An isoleucine on a loop of this target, a nematode TRM112-like methyltransferase subunit, has three side chains of the starting 88-residue minibinder gathered around it. Everything described here, structures and outcomes alike, is computed and may not reflect real binding.

The target sequence is MKLLTHNFLSSRFLKNVTNGYPLILRANQIANKEVEFNENFVLNMMPKLDYASLYNAAYSIGEAGNMPASLPDDWETNSSLLMELHRVMLCVEIVDGELECPDTGRKFPIKDGIPNLLVNENEV

The starting binder is QRKVVIISVRFYIDGKQIDFDQLPPLPKEDGPKRVRVEWDVYDAKTGKFLFSLSSEPKEYKGFNKASIAKLINELLDETLEELATKLQ

Predicted complex (target, then binder):
């Protein structure tokens, strides 16, 4: 699972969940995948994601690297930051781990890089 | 305010939704299978359904859980790129 994918995931579909975001991420195995740098992808994606959640997820698994804790106003013209954001979004992959609902503690496995968000009918 | 998009993720083999963690062995004799992933996209603020993203189906050519996992990861990556385009 890419960290960018984590940024979009929520457990809000569960009953008794009001927020369900961000999911608590635990990584047991991390891979680093080579992905060709695409500056336009990073520039277009950054306004659509939650930066604080991306940073906190990356930090929690030891992958924050040189990410700033807060996105600087000049981030769009900072080539080294854009490369770092690309690495964190697309190159860092959770191969084995867990996602947890912050509201209820419901856990979802990540196995072979695949997040499994399936639930029983009585959970929705 | 930033718009956070919420995604539900589903996996299909030959049009049947599967639980990847409880997937039974796939016998070779059944021939090639078509694998697809689908995301449901929601408005983060309102919780309202917006649209589904469906990958192009791909033929599964392997015979074990590891080869189907590799294909599913490829389809998830393609769907993530499509999401980026749709959110523009």
């Amino acid at each position: 699972m890419k960290l960018l994918t984590h940024n979009f995931l929520s457990s809000r579909f569960l009953k008794n969940v009001t927020n369900g975001y961000p999911l608590i991420l635990r990584a047991n195995q991390i891979a680093n995948k080579e992905v060709e740098f695409n500056e336009n992808f990073v520039l277009n994606m950054m306004p659509k994601l939650d930066y604080a959640s991306l940073y906190n997820a990356a930090y929690s698994i030891g992958e924050a690297g040189n990410m700033p804790a807060s996105l600087p106003d000049d981030w769009e013209t900072n080539s080294s930051l854009l490369m770092e954001l690309h690495r964190v979004m697309l190159c860092v992959e959770i191969v084995d781990g867990e996602l947890e609902c912050p509201d209820t503690g419901r856990k979802f496995p990540i196995k072979d890089g695949i997040p499994n968000l399936l639930v029983n009918e009585n959970e929705v | 305010q930033r718009k956070v998009v919420i995604i539900s993720v589903r996996f299909y083999i030959d049009g049947k939704q599967i639980d990847f963690d409880q997937l039974p062995p796939l016998p070779k004799e059944d021939g090639p299978k078509r694998v697809r992933v689908e995301w449901d996209v929601y408005d983060a603020k309102t919780g309202k359904f917006l649209f589904s993203l469906s990958s192009e189906p791909k033929e599964y050519k392997g015979f074990n859980k590891a080869s189907i996992a590799k294909l599913i990861n490829e389809l998830l990556d393609e769907t993530l790129e499509e999401l980026a385009t749709k959110l523009q």

That isoleucine is target I114, and it meets binder F11, F20 and I72. Nearby, binder D19 and D21 hydrogen-bond to target N116, while the binder's helix runs past target D112, K2, L4, F41, F8 and K48. Each design puts two substitutions into the current lead, initially the starting binder, so an outcome belongs to the pair.

The first design, D to Q at position 21 with N to D at position 73, is predicted to bind far less strongly. It has no reliable placement on the target. Binder D21 normally hydrogen-bonds to target N116, and binder N73 to the backbone of target D112. Aspartate lacks asparagine's side-chain donor and would bring negative charge near D112, which may contribute.

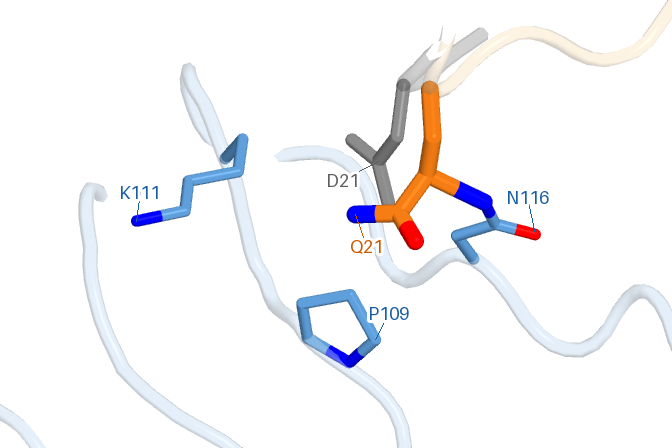
D to Q at binder position 21 near target P109, K111 and N116, with the old side chain gray, the new one orange and target residues blue. Each close-up shows one of several predicted models, with close polar atoms joined by dashes; the text counts only contacts that most of the models share.

With V to P at position 9 and G to K at position 47, the variant is predicted to be a much weaker binder. Again no dependable pose emerges. Both original residues only graze the target, so lost contacts explain little. Position 9 lies in a strand, however, where proline removes a backbone donor and could disturb the fold.

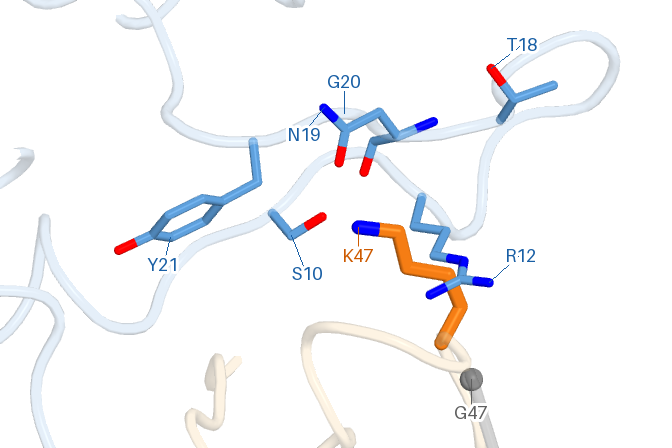
G to K at binder position 47, overlaid on the earlier pose near target S10, R12 and Y21.

Given R to Y at position 2 and I to D at position 6, the binder is expected to bind worse. Binder Y2, in a loop, makes no lasting contact. Binder D6, previously a marginal strand contact, rests against target S10 and forms a salt bridge with target R12. These additions don't explain the decline, though stripping water from charges can cost more than pairing them returns.

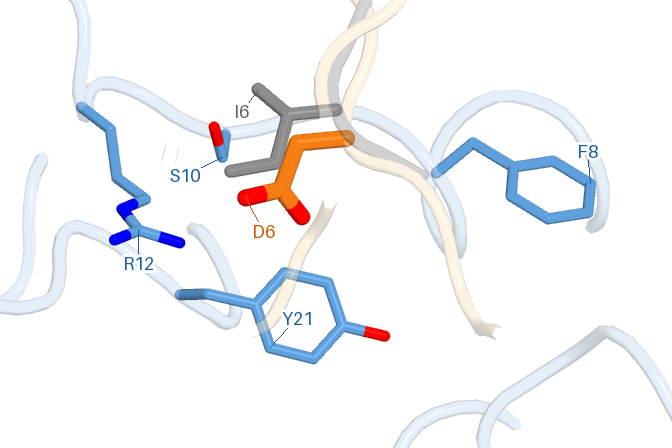
I to D at binder position 6, with target F8, S10, R12 and Y21.

Changing A to L at position 69 and D to W at position 77 is expected to lose a great deal of affinity. On the helix, binder L69 still touches target D112, and binder W77 reaches target K2, F41 and L90. Farther off, binder D21 stops packing against target N116. The extra bulk may nudge the binder out of position.

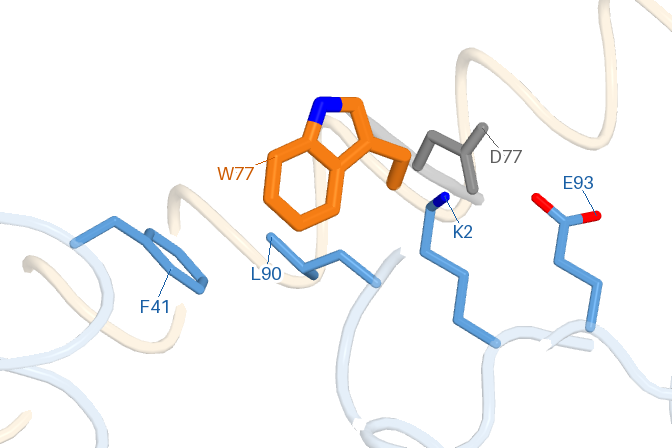
D to W at binder position 77, with target K2, F41, L90 and E93.

For V to I at position 5 and T to L at position 46, the prediction is essentially flat. Binder I5 now lies against target S10 and R12, where valine only brushed target F8. Binder L46 gives up a faint contact with R12. The starting binder remains the current lead.

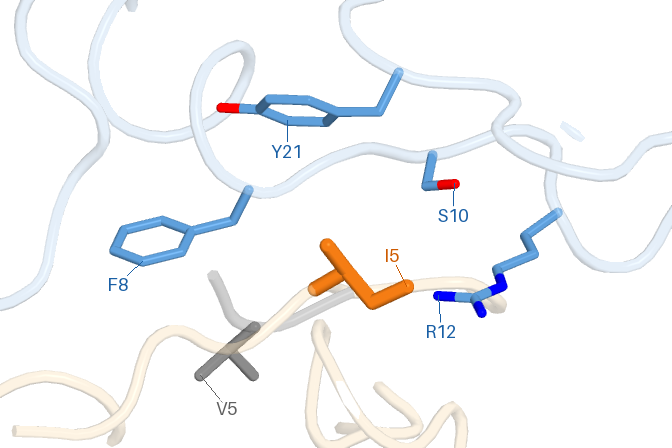
V to I at binder position 5, with target F8, S10, R12 and Y21.

Next, I to E at position 6 with F to Q at position 20 gives a large predicted affinity loss. Binder E6 hydrogen-bonds to target S10 and pairs with target R12. Binder Q20 keeps touching target I114 and bonds to the backbone of target P115. But neighboring binder D21 leaves target N116 for a salt bridge with target K111. Losing that hold, and putting a polar group against I114, may outweigh the new bonds.

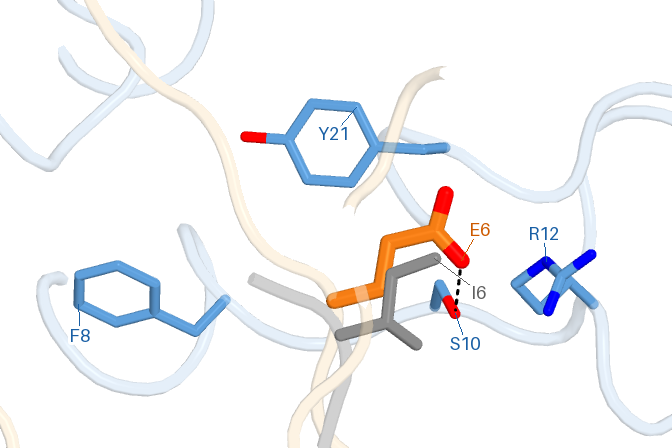
I to E at binder position 6, with target F8, S10, R12 and Y21.

The design with V to M at position 5 and L to D at position 87 is predicted to bind much less strongly. Binder M5 stays peripheral. Binder L87 lies against target F8 and K48 in the current lead, whereas D87 holds no consistent contact, despite the lysine's opposite charge. This end of the helix seems to suit a hydrophobic side chain.

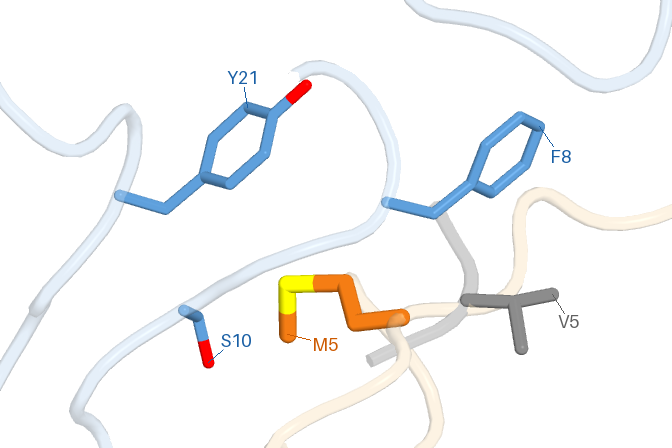
V to M at binder position 5, with target F8, S10 and Y21.

With N to E at position 73 and Q to R at position 88, the variant is modelled as a far weaker binder. No trustworthy pose is found. Terminal binder Q88 has little contact to lose, so suspicion falls on position 73, where an acid would again face target D112.

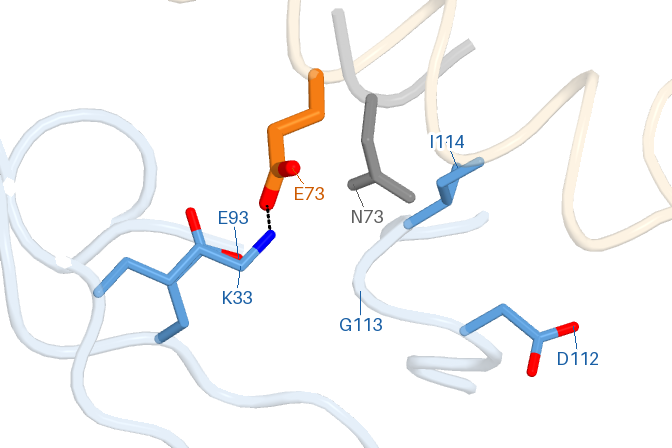
N to E at binder position 73, with target K33, E93, D112, G113 and I114.

If the binder gets F to D at position 11 and L to Q at position 80, it is predicted to bind far worse. Binder D11 loses the ring's contact with target I114. Binder Q80 stays on target L4 and hydrogen-bonds to target T5, but binder L83 comes off target F8. Two hydrophobic contacts turn polar together, and either could be costly.

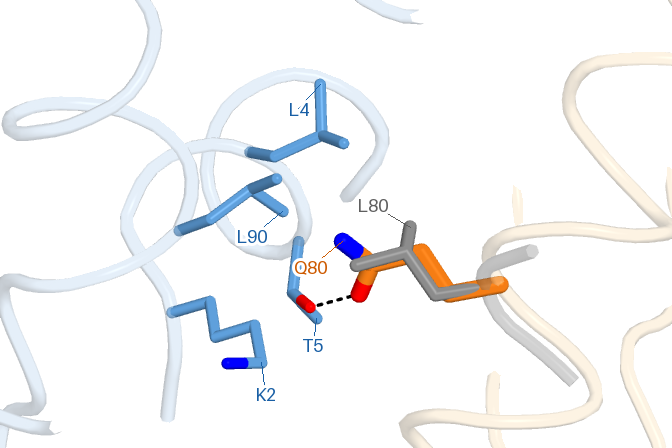
L to Q at binder position 80, with target K2, L4, T5 and L90.

Substituting W to R at position 39 and D to S at position 77 is expected to cut affinity sharply. Binder S77 still touches target K2 and removes a like-charge approach to target E93, yet binder D19 and D21 both loosen on target N116. Binder W39 scarcely meets the target, so its strand position may matter more for the binder's own fold.

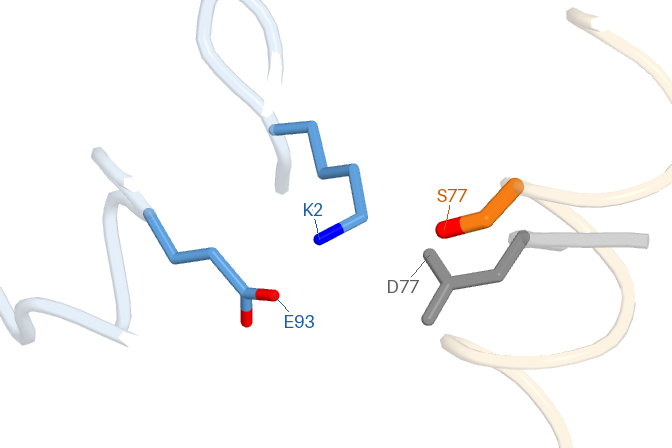
D to S at binder position 77, with target K2 and E93.

For F to Y at position 11 and G to K at position 47, predicted binding is up. Binder Y11 keeps the ring against target I114 and adds packing and a hydrogen bond to the backbone of target P115, a natural use for its hydroxyl. Binder K47 lies against target R12 despite their like charges. Its presence here points to proline as the earlier problem. Both substitutions carry forward into the current lead.

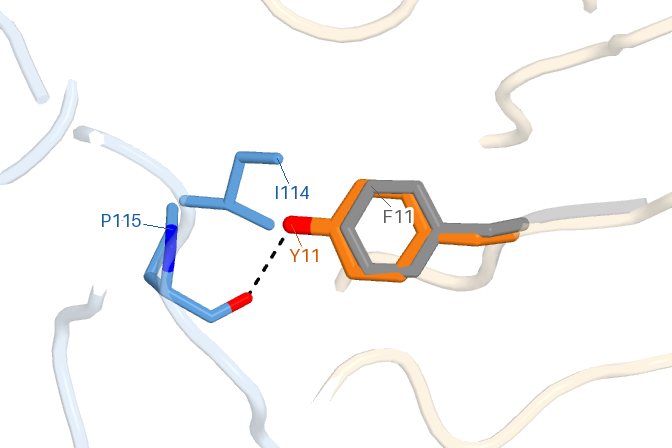
F to Y at binder position 11, with target I114 and P115.

Then Y to L at position 11 with L to W at position 83 gives a large computed affinity loss. The binder shifts, and its L11 keeps neither target I114 nor P115, suggesting that hydrophobicity without the ring's reach is insufficient. Binder W83 meets target K48 instead of F8, and a backbone hydrogen bond between binder I7 and target F8 disappears.

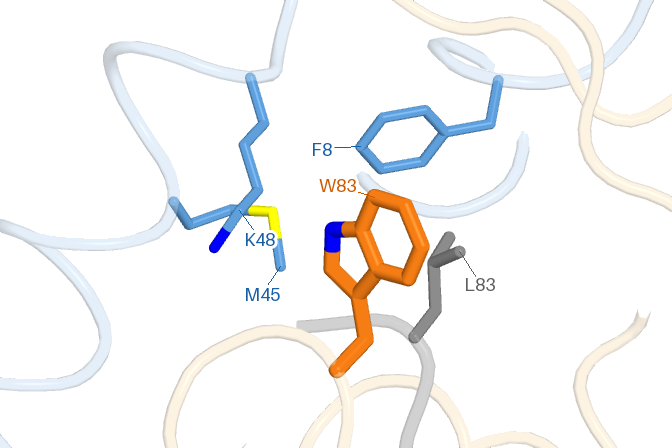
L to W at binder position 83, with target F8, M45 and K48.

The design with A to K at position 69 and A to M at position 84 is expected to bind less strongly. Binder K69 forms a salt bridge with target D112, and binder M84 extends alanine's contact with target F41 to F8 and M45. Both look favorable locally, but binder I7 loses its backbone bond to target F8, and binder D21 its packing on target N116.

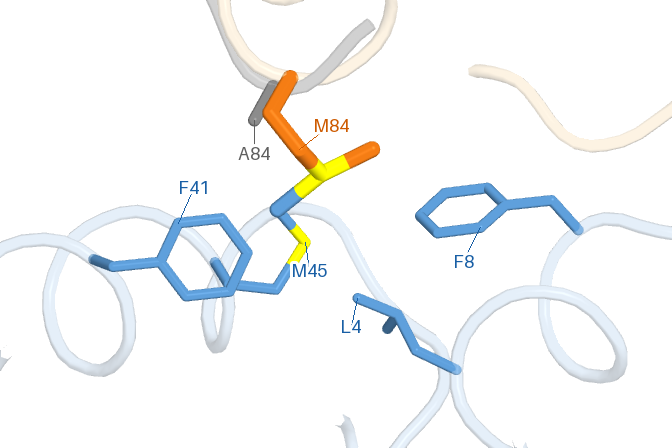
A to M at binder position 84, with target L4, F8, F41 and M45.

With K to L at position 3 and D to E at position 77, the variant is predicted to be a weaker binder. Binder E77 preserves the current lead's salt bridge to target K2. Position 3 moves from target Y21 to F8 and K48 as the binder slides, and the backbone bond to F8 passes from binder I7 to V5. The new alignment may fit less well.

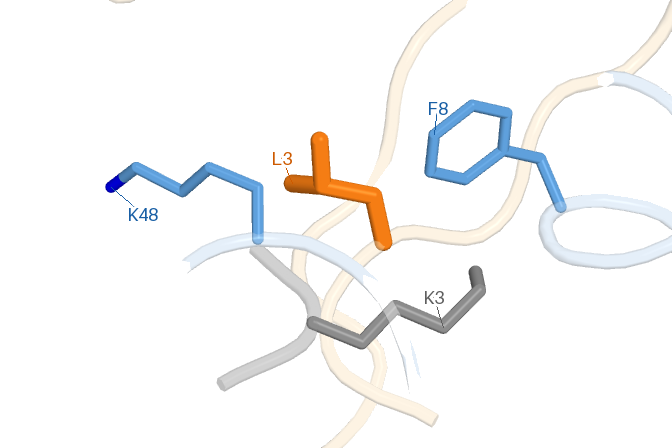
K to L at binder position 3, with the old binder overlaid on the new pose near target F8 and K48.

Given V to W at position 4 and I to K at position 72, the binder is predicted to bind much worse. It has no convincing pose. Binder V4 is peripheral, but binder I72 sits against target I114, where a charged side chain is plausibly unwelcome.

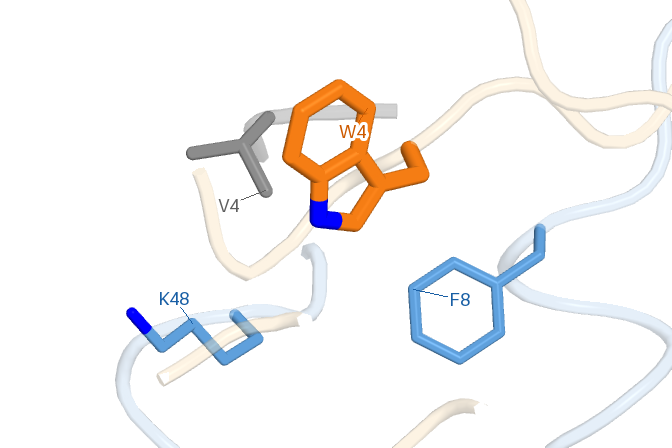
V to W at binder position 4, overlaid on the earlier pose near target F8 and K48.

Changing F to V at position 20 and A to M at position 84 is expected to gain affinity. Binder V20 stays on target I114 and also meets target N116. Binder M84 again spans target F8, F41 and M45, a hydrophobic patch suited to its flexible side chain. The different outcome alongside K69 suggests the partner substitution matters, though methionine's own contribution is never isolated. Both substitutions are kept.

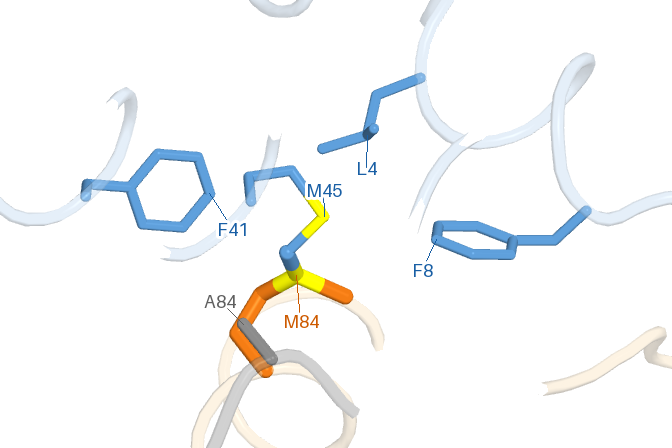
A to M at binder position 84, with target L4, F8, F41 and M45.

This design is the best overall, predicted to bind far better than the start, with a confidently modelled interface. It carries Y11, V20, K47 and M84.

Its sequence is QRKVVIISVRYYIDGKQIDVDQLPPLPKEDGPKRVRVEWDVYDAKTKKFLFSLSSEPKEYKGFNKASIAKLINELLDETLEELMTKLQ

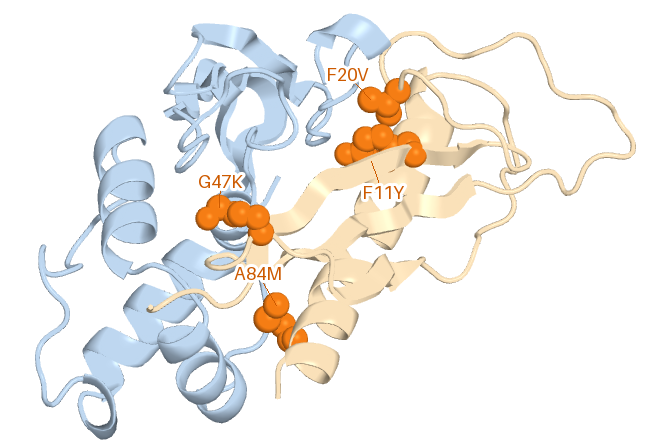
The final complex, with the target pale blue, the binder pale orange and side chains that differ from the start as orange spheres.

The predictions favor covering two hydrophobic areas. Around target I114, use an aromatic at binder position 11, ideally tyrosine to reach the backbone of target P115, with nonpolar residues at 20 and 72. Along the binder's helix, L80, L83, M84 and L87 cover target L4, F8, F41, M45 and K48. The favored polar contacts are binder D19 and D21 to target N116, binder N73 to the backbone of target D112, and binder D77 to target K2.

Bearing in mind that every substitution comes paired, the predictions argue against acids at binder positions 6 and 73, polar replacements in either hydrophobic area, proline in the first strand, and added bulk at 69, 77 or 83. A new salt bridge is not enough to expect a gain, especially when existing contacts to target N116 or F8 are lost.